# Reading a nanobody interface through its mutations

The target is PTS sugar transporter subunit IIB from Bacillota: MKRITLMCAGGMSSSLLETKVRAAIEKMGVECTVKAVGYSVMDRYFDKTDVFLLAPQVRYQLKRLEEVCNEKGIPIAAMNPIDYGRMNGEAILKQALSILNINENII

The starting binder is a nanobody of 117 residues: QVQLVESGGGLVQSGDSLRLSCTASGRTIGIVIMGWYRQAPGKRRELVADIGLLGSTKYADSVKGRFTISRDNTKDTVYLQMNSLKPEDTAVYYCNADFGGPLDQYWGKGTQVTVSS

Modelled complex:
Amino acid sequence: MKRITLMCAGGMSSSLLETKVRAAIEKMGVECTVKAVGYSVMDRYFDKTDVFLLAPQVRYQLKRLEEVCNEKGIPIAAMNPIDYGRMNGEAILKQALSILNINENII
Amino acid sequence: QVQLVESGGGLVQSGDSLRLSCTASGRTIGIVIMGWYRQAPGKRRELVADIGLLGSTKYADSVKGRFTISRDNTKDTVYLQMNSLKPEDTAVYYCNADFGGPLDQYWGKGTQVTVSS
């Protein structure tokens, strides 16, 4: 069971995005969970996350967060901004699955 | 491989303030949460306050509104401003550094805070 954490700026957009990604998880039948959180509470999710995806609004944090994530072996990337803007839960899920599969699940 | 050094404890009267500080040294890059726990004689160690790398905070209900935690990431230092101290705040205060897992925690030696009535 792989755990996907979406880091958002907060507000109603994070709840909608989480719902869309969760619907895509159910539709595709993948063994994943998703939780959207504000970036300021990300600190509480390092032991609960297998991949982090950053919303475009918090992309400026990526370089700093990569240092911590690399130390812990947790992949982190920014969401595709078009997929985020359209709230395309399936595309965001596929981005997370691609990162997790490249991260040695196939090899 | 991380050392934590606390300072700022002491004996004060009820209503006084103290400021605790704790500096981490060594391999600090992975520290996600720093904070303070306290233990009074015969009691379990309890969380007082902690603060994450990105600024998330937690406080025990008994200290909300009186204590303020802050963090300077450039110095790997956490501060606890303790205002309106009460005798029930008397305890050894321990600094904690958490690398994001239950077995990845480091502790300081503790500093005594004693509040007389």

The site is mostly helical. One stretch of the target supplies Tyr39, Ser40, Met42, Asp43 and Arg44, and another supplies Arg64, Leu65, Glu67, Val68, Glu71 and Lys72. Met7 lies on a strand, while Phe46, Asp47 and Ile74 lie in loops. Residues are numbered sequentially along each chain, not by an antibody scheme.

All complexes here are models, and the binding outcomes are predicted from them rather than measured. Each trial mutates the parent sequence, meaning the best design so far, and is compared with it.

## Trial 1: V32I and S56G

In the binder, Val32 of CDR1 rests against the target's Asp43 and Phe46, while Ser56 of CDR2 hydrogen-bonds to Asp43 and Arg44. What happens when the first grows and the second loses its side chain?

Prediction: The pair is deleterious, and the binder has no reliable modeled position. Losing the serine hydroxyl may be responsible, though neither mutation is tested alone.

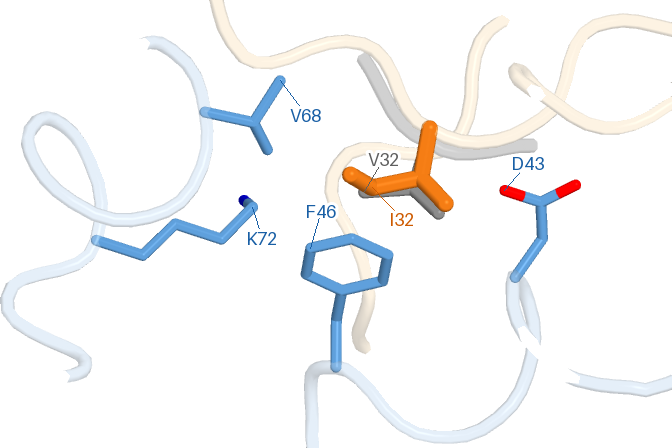
V32I is shown near target Asp43 and Phe46, with the old side chain in gray, the new one in orange and target residues in blue. Here and below, any dashes link polar atoms that lie close in one sampled model; the discussion ignores those that don't recur across predictions.

## Trial 2: G30E and L53I

Binder Gly30 (CDR1) and Leu53 (CDR2) make backbone hydrogen bonds to target Lys72 and Asp43, respectively. Do their side chains matter?

Prediction: Binding is expected to weaken, and no dependable complex emerges. Side chains influence backbone shape, so replacing a flexible glycine or adding a beta-branched isoleucine could disturb these bonds.

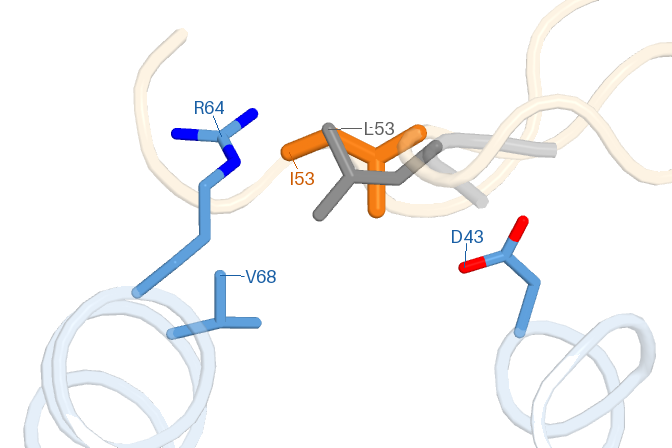
L53I appears beside target Asp43, Arg64 and Val68.

## Trial 3: G30N and S56T

Binder Gly30 bonds to target Lys72, and binder Ser56 to target Asp43 and Arg44. How do two modest polar replacements fare?

Prediction: They are deleterious, leaving the binder's placement uncertain. Threonine keeps a hydroxyl, but its extra methyl group, or the new asparagine, may fit poorly.

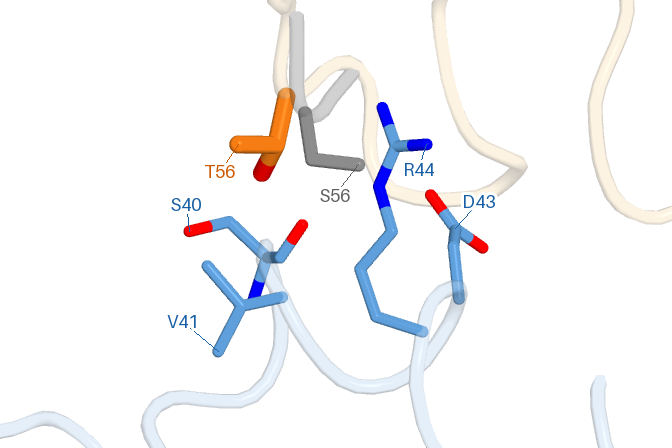
S56T is overlaid on the parent pose near target Ser40, Asp43 and Arg44.

## Trial 4: I29L and G52Y

The binder's Ile29 (CDR1) leans on target Glu71, while its Gly52 (CDR2) only grazes target Asp43 and Arg44. What comes of reshaping one and giving the other an aromatic ring?

Prediction: These mutations are predicted to weaken binding, with no trustworthy contacts to inspect. One possibility is that tyrosine needs more room than glycine leaves.

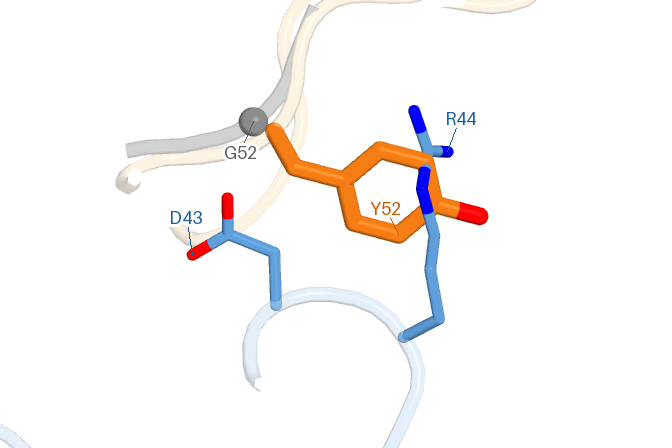
G52Y is overlaid on the parent pose beside target Asp43 and Arg44.

## Trial 5: G52N and S56T

Binder Gly52 and Ser56 both face target Asp43 and Arg44, the former brushing them and the latter hydrogen-bonding. What if asparagine and threonine take their places?

Prediction: The combination is deleterious, and the binding geometry is unresolved. Both mutations add bulk near the same target residues, so crowding is a plausible cause.

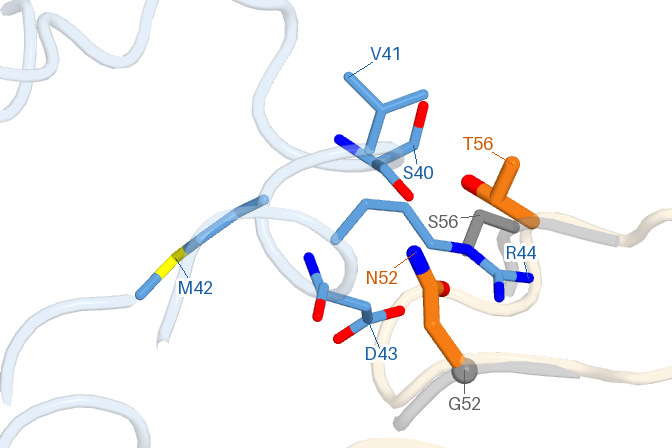
S56T and G52N are overlaid on the parent pose along target Ser40 through Arg44.

## Trial 6: I29L and G100V

Binder Ile29 contacts target Glu71, and binder Gly100 (CDR3) scarcely reaches target Phe46, Asp47 and Lys72. How does the interface respond to leucine and valine?

Prediction: The pair is beneficial, and both mutations enter the parent sequence. Leu29 touches target Glu67 as well as Glu71, and Val100 settles against target Phe46 and Asp47. Binder Ser56 also gains contact with target Ser40, a hydrogen bond to its backbone, and a backbone hydrogen bond to target Asp43.

Valine plausibly gives the aromatic ring a nonpolar surface that glycine lacks, but its share of the gain cannot be separated from leucine's.

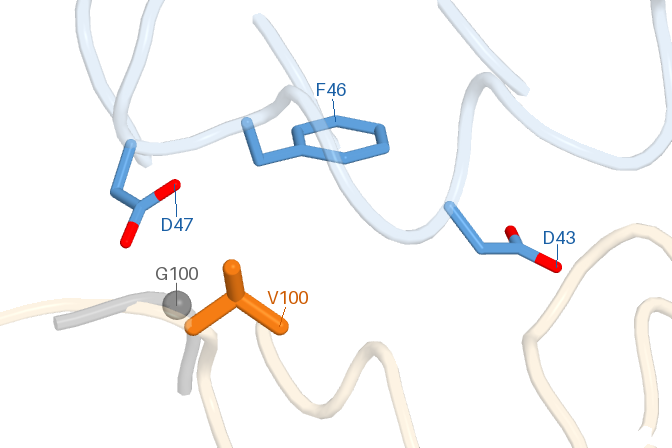
G100V is shown with target Asp43, Phe46 and Asp47.

## Trial 7: L53K and S56L

Binder Leu53 now lies against target Arg64 and Val68 while its backbone bonds to Asp43. Binder Ser56 hydrogen-bonds to target Ser40, Asp43 and Arg44. What follows from making the first charged and the second nonpolar?

Prediction: Binding is predicted to weaken greatly, and the model settles on no clear arrangement. Leucine cannot make serine's side-chain hydrogen bonds, and lysine may be repelled by target Arg64.

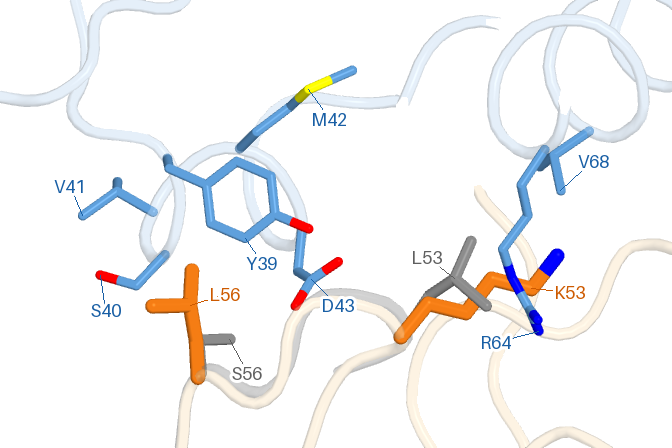
S56L and L53K are overlaid on the parent pose near target Ser40, Asp43, Arg64 and Val68.

## Trial 8: V32L and F99Y

Binder Val32 sits against target Asp43 and Phe46, and the backbone of binder Phe99 (CDR3) bonds to target Lys72. What do two conservative enlargements do?

Prediction: Together they are strongly deleterious. No reliable complex is available to explain why, although either larger side chain could displace its loop.

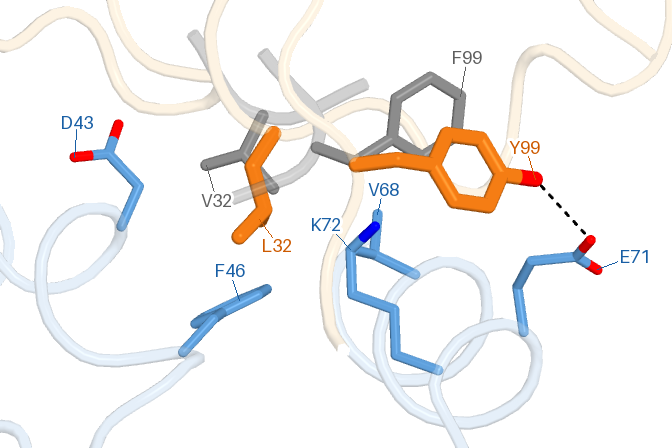
V32L and F99Y appear with target Asp43, Phe46 and Lys72.

## Trial 9: L29Y and L54S

Binder Leu29 touches target Glu67 and Glu71. Binder Leu54 (CDR2) nestles among target Tyr39, Met42, Asp43 and Leu65, with a backbone bond to Asp43. Can tyrosine and serine take over?

Prediction: Much weaker binding is expected, and the binder cannot be placed with confidence. Serine is probably too small and polar for the largely hydrophobic patch around Leu54, though tyrosine may contribute to the loss.

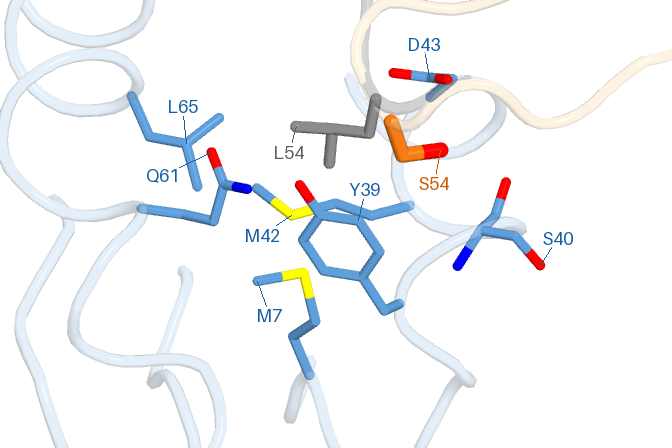
L54S is overlaid on the parent pose among target Met7, Tyr39, Met42 and Leu65.

## Trial 10: L54K and T57E

Binder Leu54 occupies that same patch, whereas Thr57, also in CDR2, hardly meets target Arg44. How do charges fare at these positions?

Prediction: They are strongly deleterious and yield no convincing pose. Glutamate could in principle attract the arginine, but placing lysine's charge among nonpolar groups likely costs more.

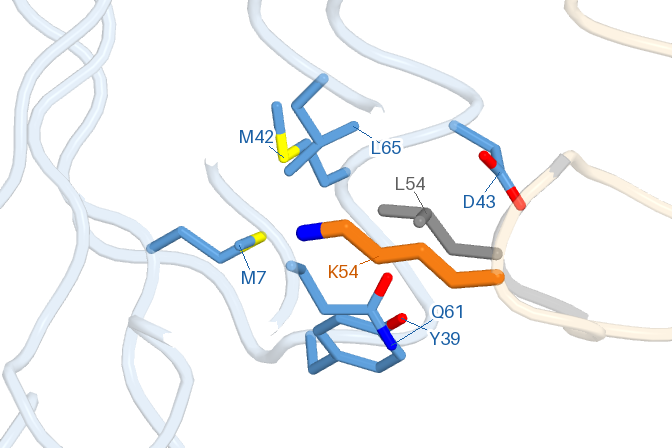
L54K is overlaid on the parent pose near target Tyr39, Met42, Asp43 and Leu65.

## Trial 11: K58E and G101S

Binder Lys58 (CDR2) lies against target Arg44, which is also positive. Binder Gly101 (CDR3) just brushes target Asp47. What is the effect of reversing the charge and adding a small side chain?

Prediction: The mutations are predicted to strengthen binding, and both are carried forward. Glu58 still touches target Arg44, though without a salt bridge. Ser101 contacts target Phe46 and Asp47 and makes a backbone hydrogen bond to Lys72. Relief of repulsion, closer CDR3 contact, or both could explain the gain.

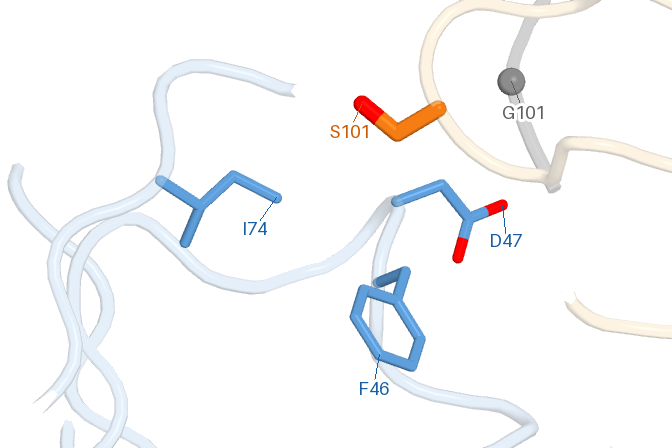
G101S is shown beside target Phe46, Asp47 and Ile74.

## Trial 12: L54R and G55R

Binder Leu54 now reaches target Met7 along with the rest of its patch. Both it and neighboring Gly55 bond to target Asp43 through their backbones. What do two arginines do beside this acidic residue?

Prediction: The effect is strongly deleterious, with no well-defined complex. As with serine and lysine at position 54, lost hydrophobic packing is a likely cause, although each comes with a second mutation.

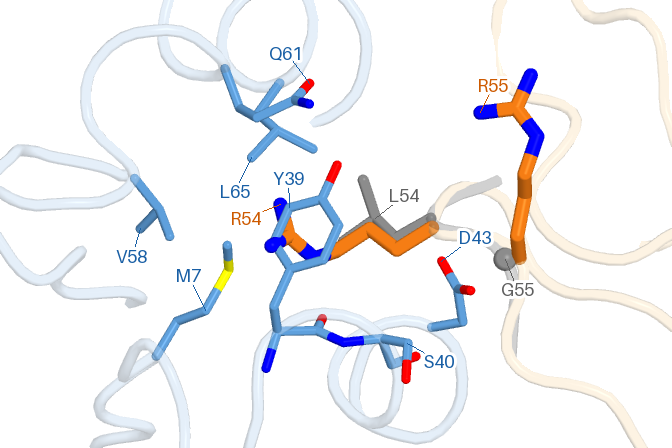
L54R and G55R are overlaid on the parent pose near target Met7, Tyr39, Asp43 and Leu65.

## Trial 13: L53F and V100G

Binder Leu53 touches target Val68 and bonds to Asp43 through its backbone, while binder Val100 covers target Phe46 and Asp47. What if the first gains a ring and the second returns to glycine?

Prediction: Predicted binding falls sharply, and the binder's orientation is uncertain. Removing valine presumably gives up its packing, and phenylalanine may crowd the target helix.

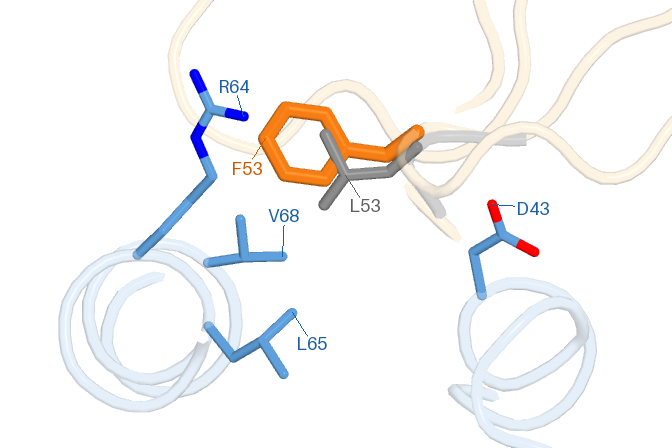
L53F appears with target Asp43, Arg64, Leu65 and Val68.

## Trial 14: S101F

Binder Ser101 meets target Phe46 and Asp47, with a backbone bond to Lys72. Does an aromatic side chain suit this spot?

Prediction: This single mutation is strongly deleterious and gives no dependable pose. The ring may be harder for CDR3 to accommodate than serine, even with an aromatic target residue nearby.

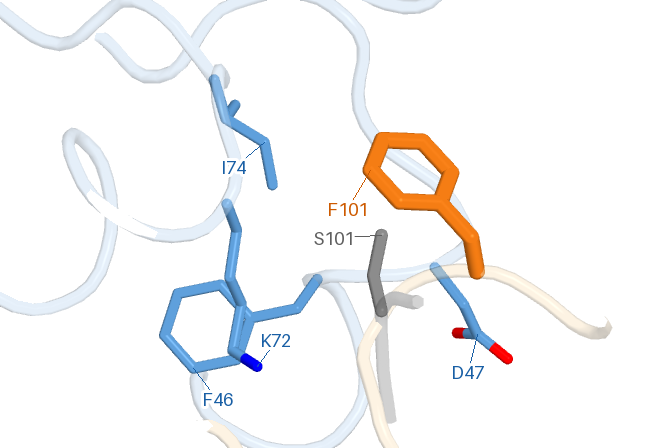
S101F is shown near target Phe46, Asp47, Lys72 and Ile74.

## Trial 15: L103S

Binder Leu103 (CDR3) has no consistent contact with the target. Does a small polar replacement make any difference?

Prediction: The mutation is beneficial and joins the parent sequence. Ser103 makes no lasting contact either, so contacts do not explain the result. An indirect effect on loop shape is possible.

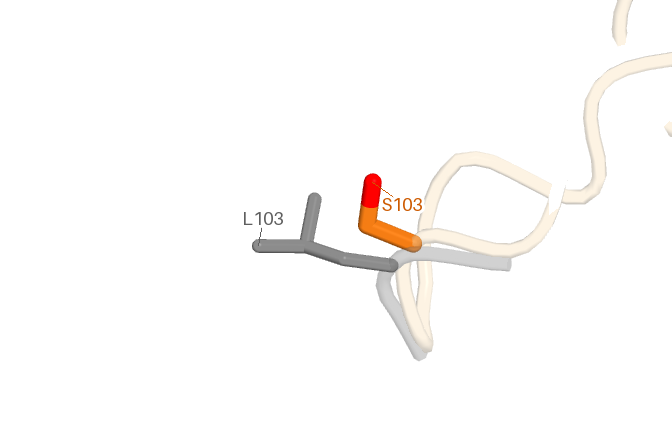
L103S is shown with no target residue close enough to draw.

## Trial 16: L29T and S101F

Binder Leu29 now spans target Glu67, Val68 and Glu71, while binder Ser101 still engages target Phe46, Asp47 and Lys72. What happens when one shrinks and the other grows?

Prediction: The pair is predicted to weaken binding. Phe101 keeps serine's contacts and adds target Ile74, but Thr29 only skims target Glu67 and Val68. Binder Ile33 also loses contact with target Asp43.

Reduced CDR1 packing may be the cost, yet S101F is deleterious alone in the previous parent sequence. The contacts do not explain why the loss is milder here.

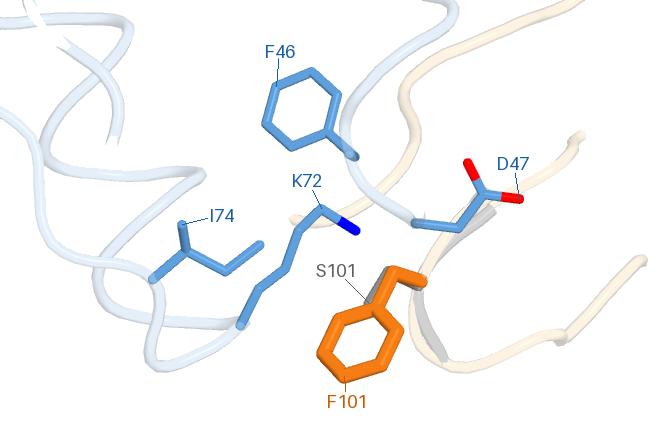
S101F appears among target Phe46, Asp47, Lys72 and Ile74.

## Trial 17: G30R

Binder Gly30 makes a backbone hydrogen bond to target Lys72, next to the acidic Glu71. What does a positive side chain bring?

Prediction: The mutation is strongly deleterious. Arg30 keeps the backbone bond, lies against target Glu71 and forms a salt bridge with it. However, binder Leu29 loses its packing against target Val68, as does binder Ser56 against target Asp43.

Glutamate and asparagine at this position also appear in deleterious pairs, suggesting that glycine's small size or flexibility helps seat the binder.

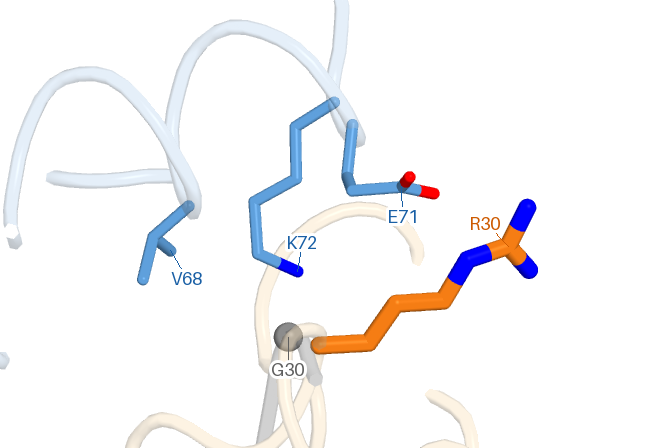
G30R is shown with target Val68, Glu71 and Lys72.

## The resulting design

The best design comes from trial 15 and carries I29L, K58E, G100V, G101S and L103S. It is predicted to bind far better than the starting nanobody, with moderate confidence in the modeled interface.

Its sequence is: QVQLVESGGGLVQSGDSLRLSCTASGRTLGIVIMGWYRQAPGKRRELVADIGLLGSTEYADSVKGRFTISRDNTKDTVYLQMNSLKPEDTAVYYCNADFVSPSDQYWGKGTQVTVSS

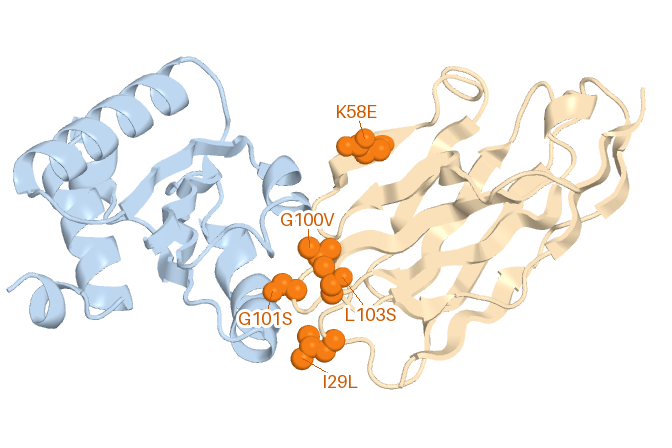
The whole final complex shows the target in pale blue and the binder in pale orange, with side chains that differ from the start as orange spheres.

## What this target wants from a binder

The predictions favor a CDR2 that fits closely around target Asp43 and Arg44. Binder Asp50 supplies a salt bridge to the arginine, the backbone of binder residues 53 to 56 bonds to the aspartate, and the small hydroxyl side chain of Ser56 bonds to both. Beside this polar network, binder Leu54 provides a hydrophobic side chain for target Tyr39, Met42 and Leu65. Glutamate at binder position 58 avoids a like charge near target Arg44, though it is not among the final contacts.

In CDR1, the favored design keeps Gly30 and uses aliphatic side chains at Leu29, Val32 and Ile33. In CDR3, compact Val100 and Ser101 meet target Phe46 and Asp47, and serine is preferred to leucine at position 103. The backbones of binder residues 30, 99 and 101 hold target Lys72.

The predictions most directly disfavor arginine at binder position 30 and phenylalanine at 101. Paired mutations also argue, less conclusively, against polar or charged residues at 54, added bulk at 52, and replacing Val32, Leu53 or Ser56. Overall, they favor modest side chains that preserve the existing fit over large ones that offer an extra contact.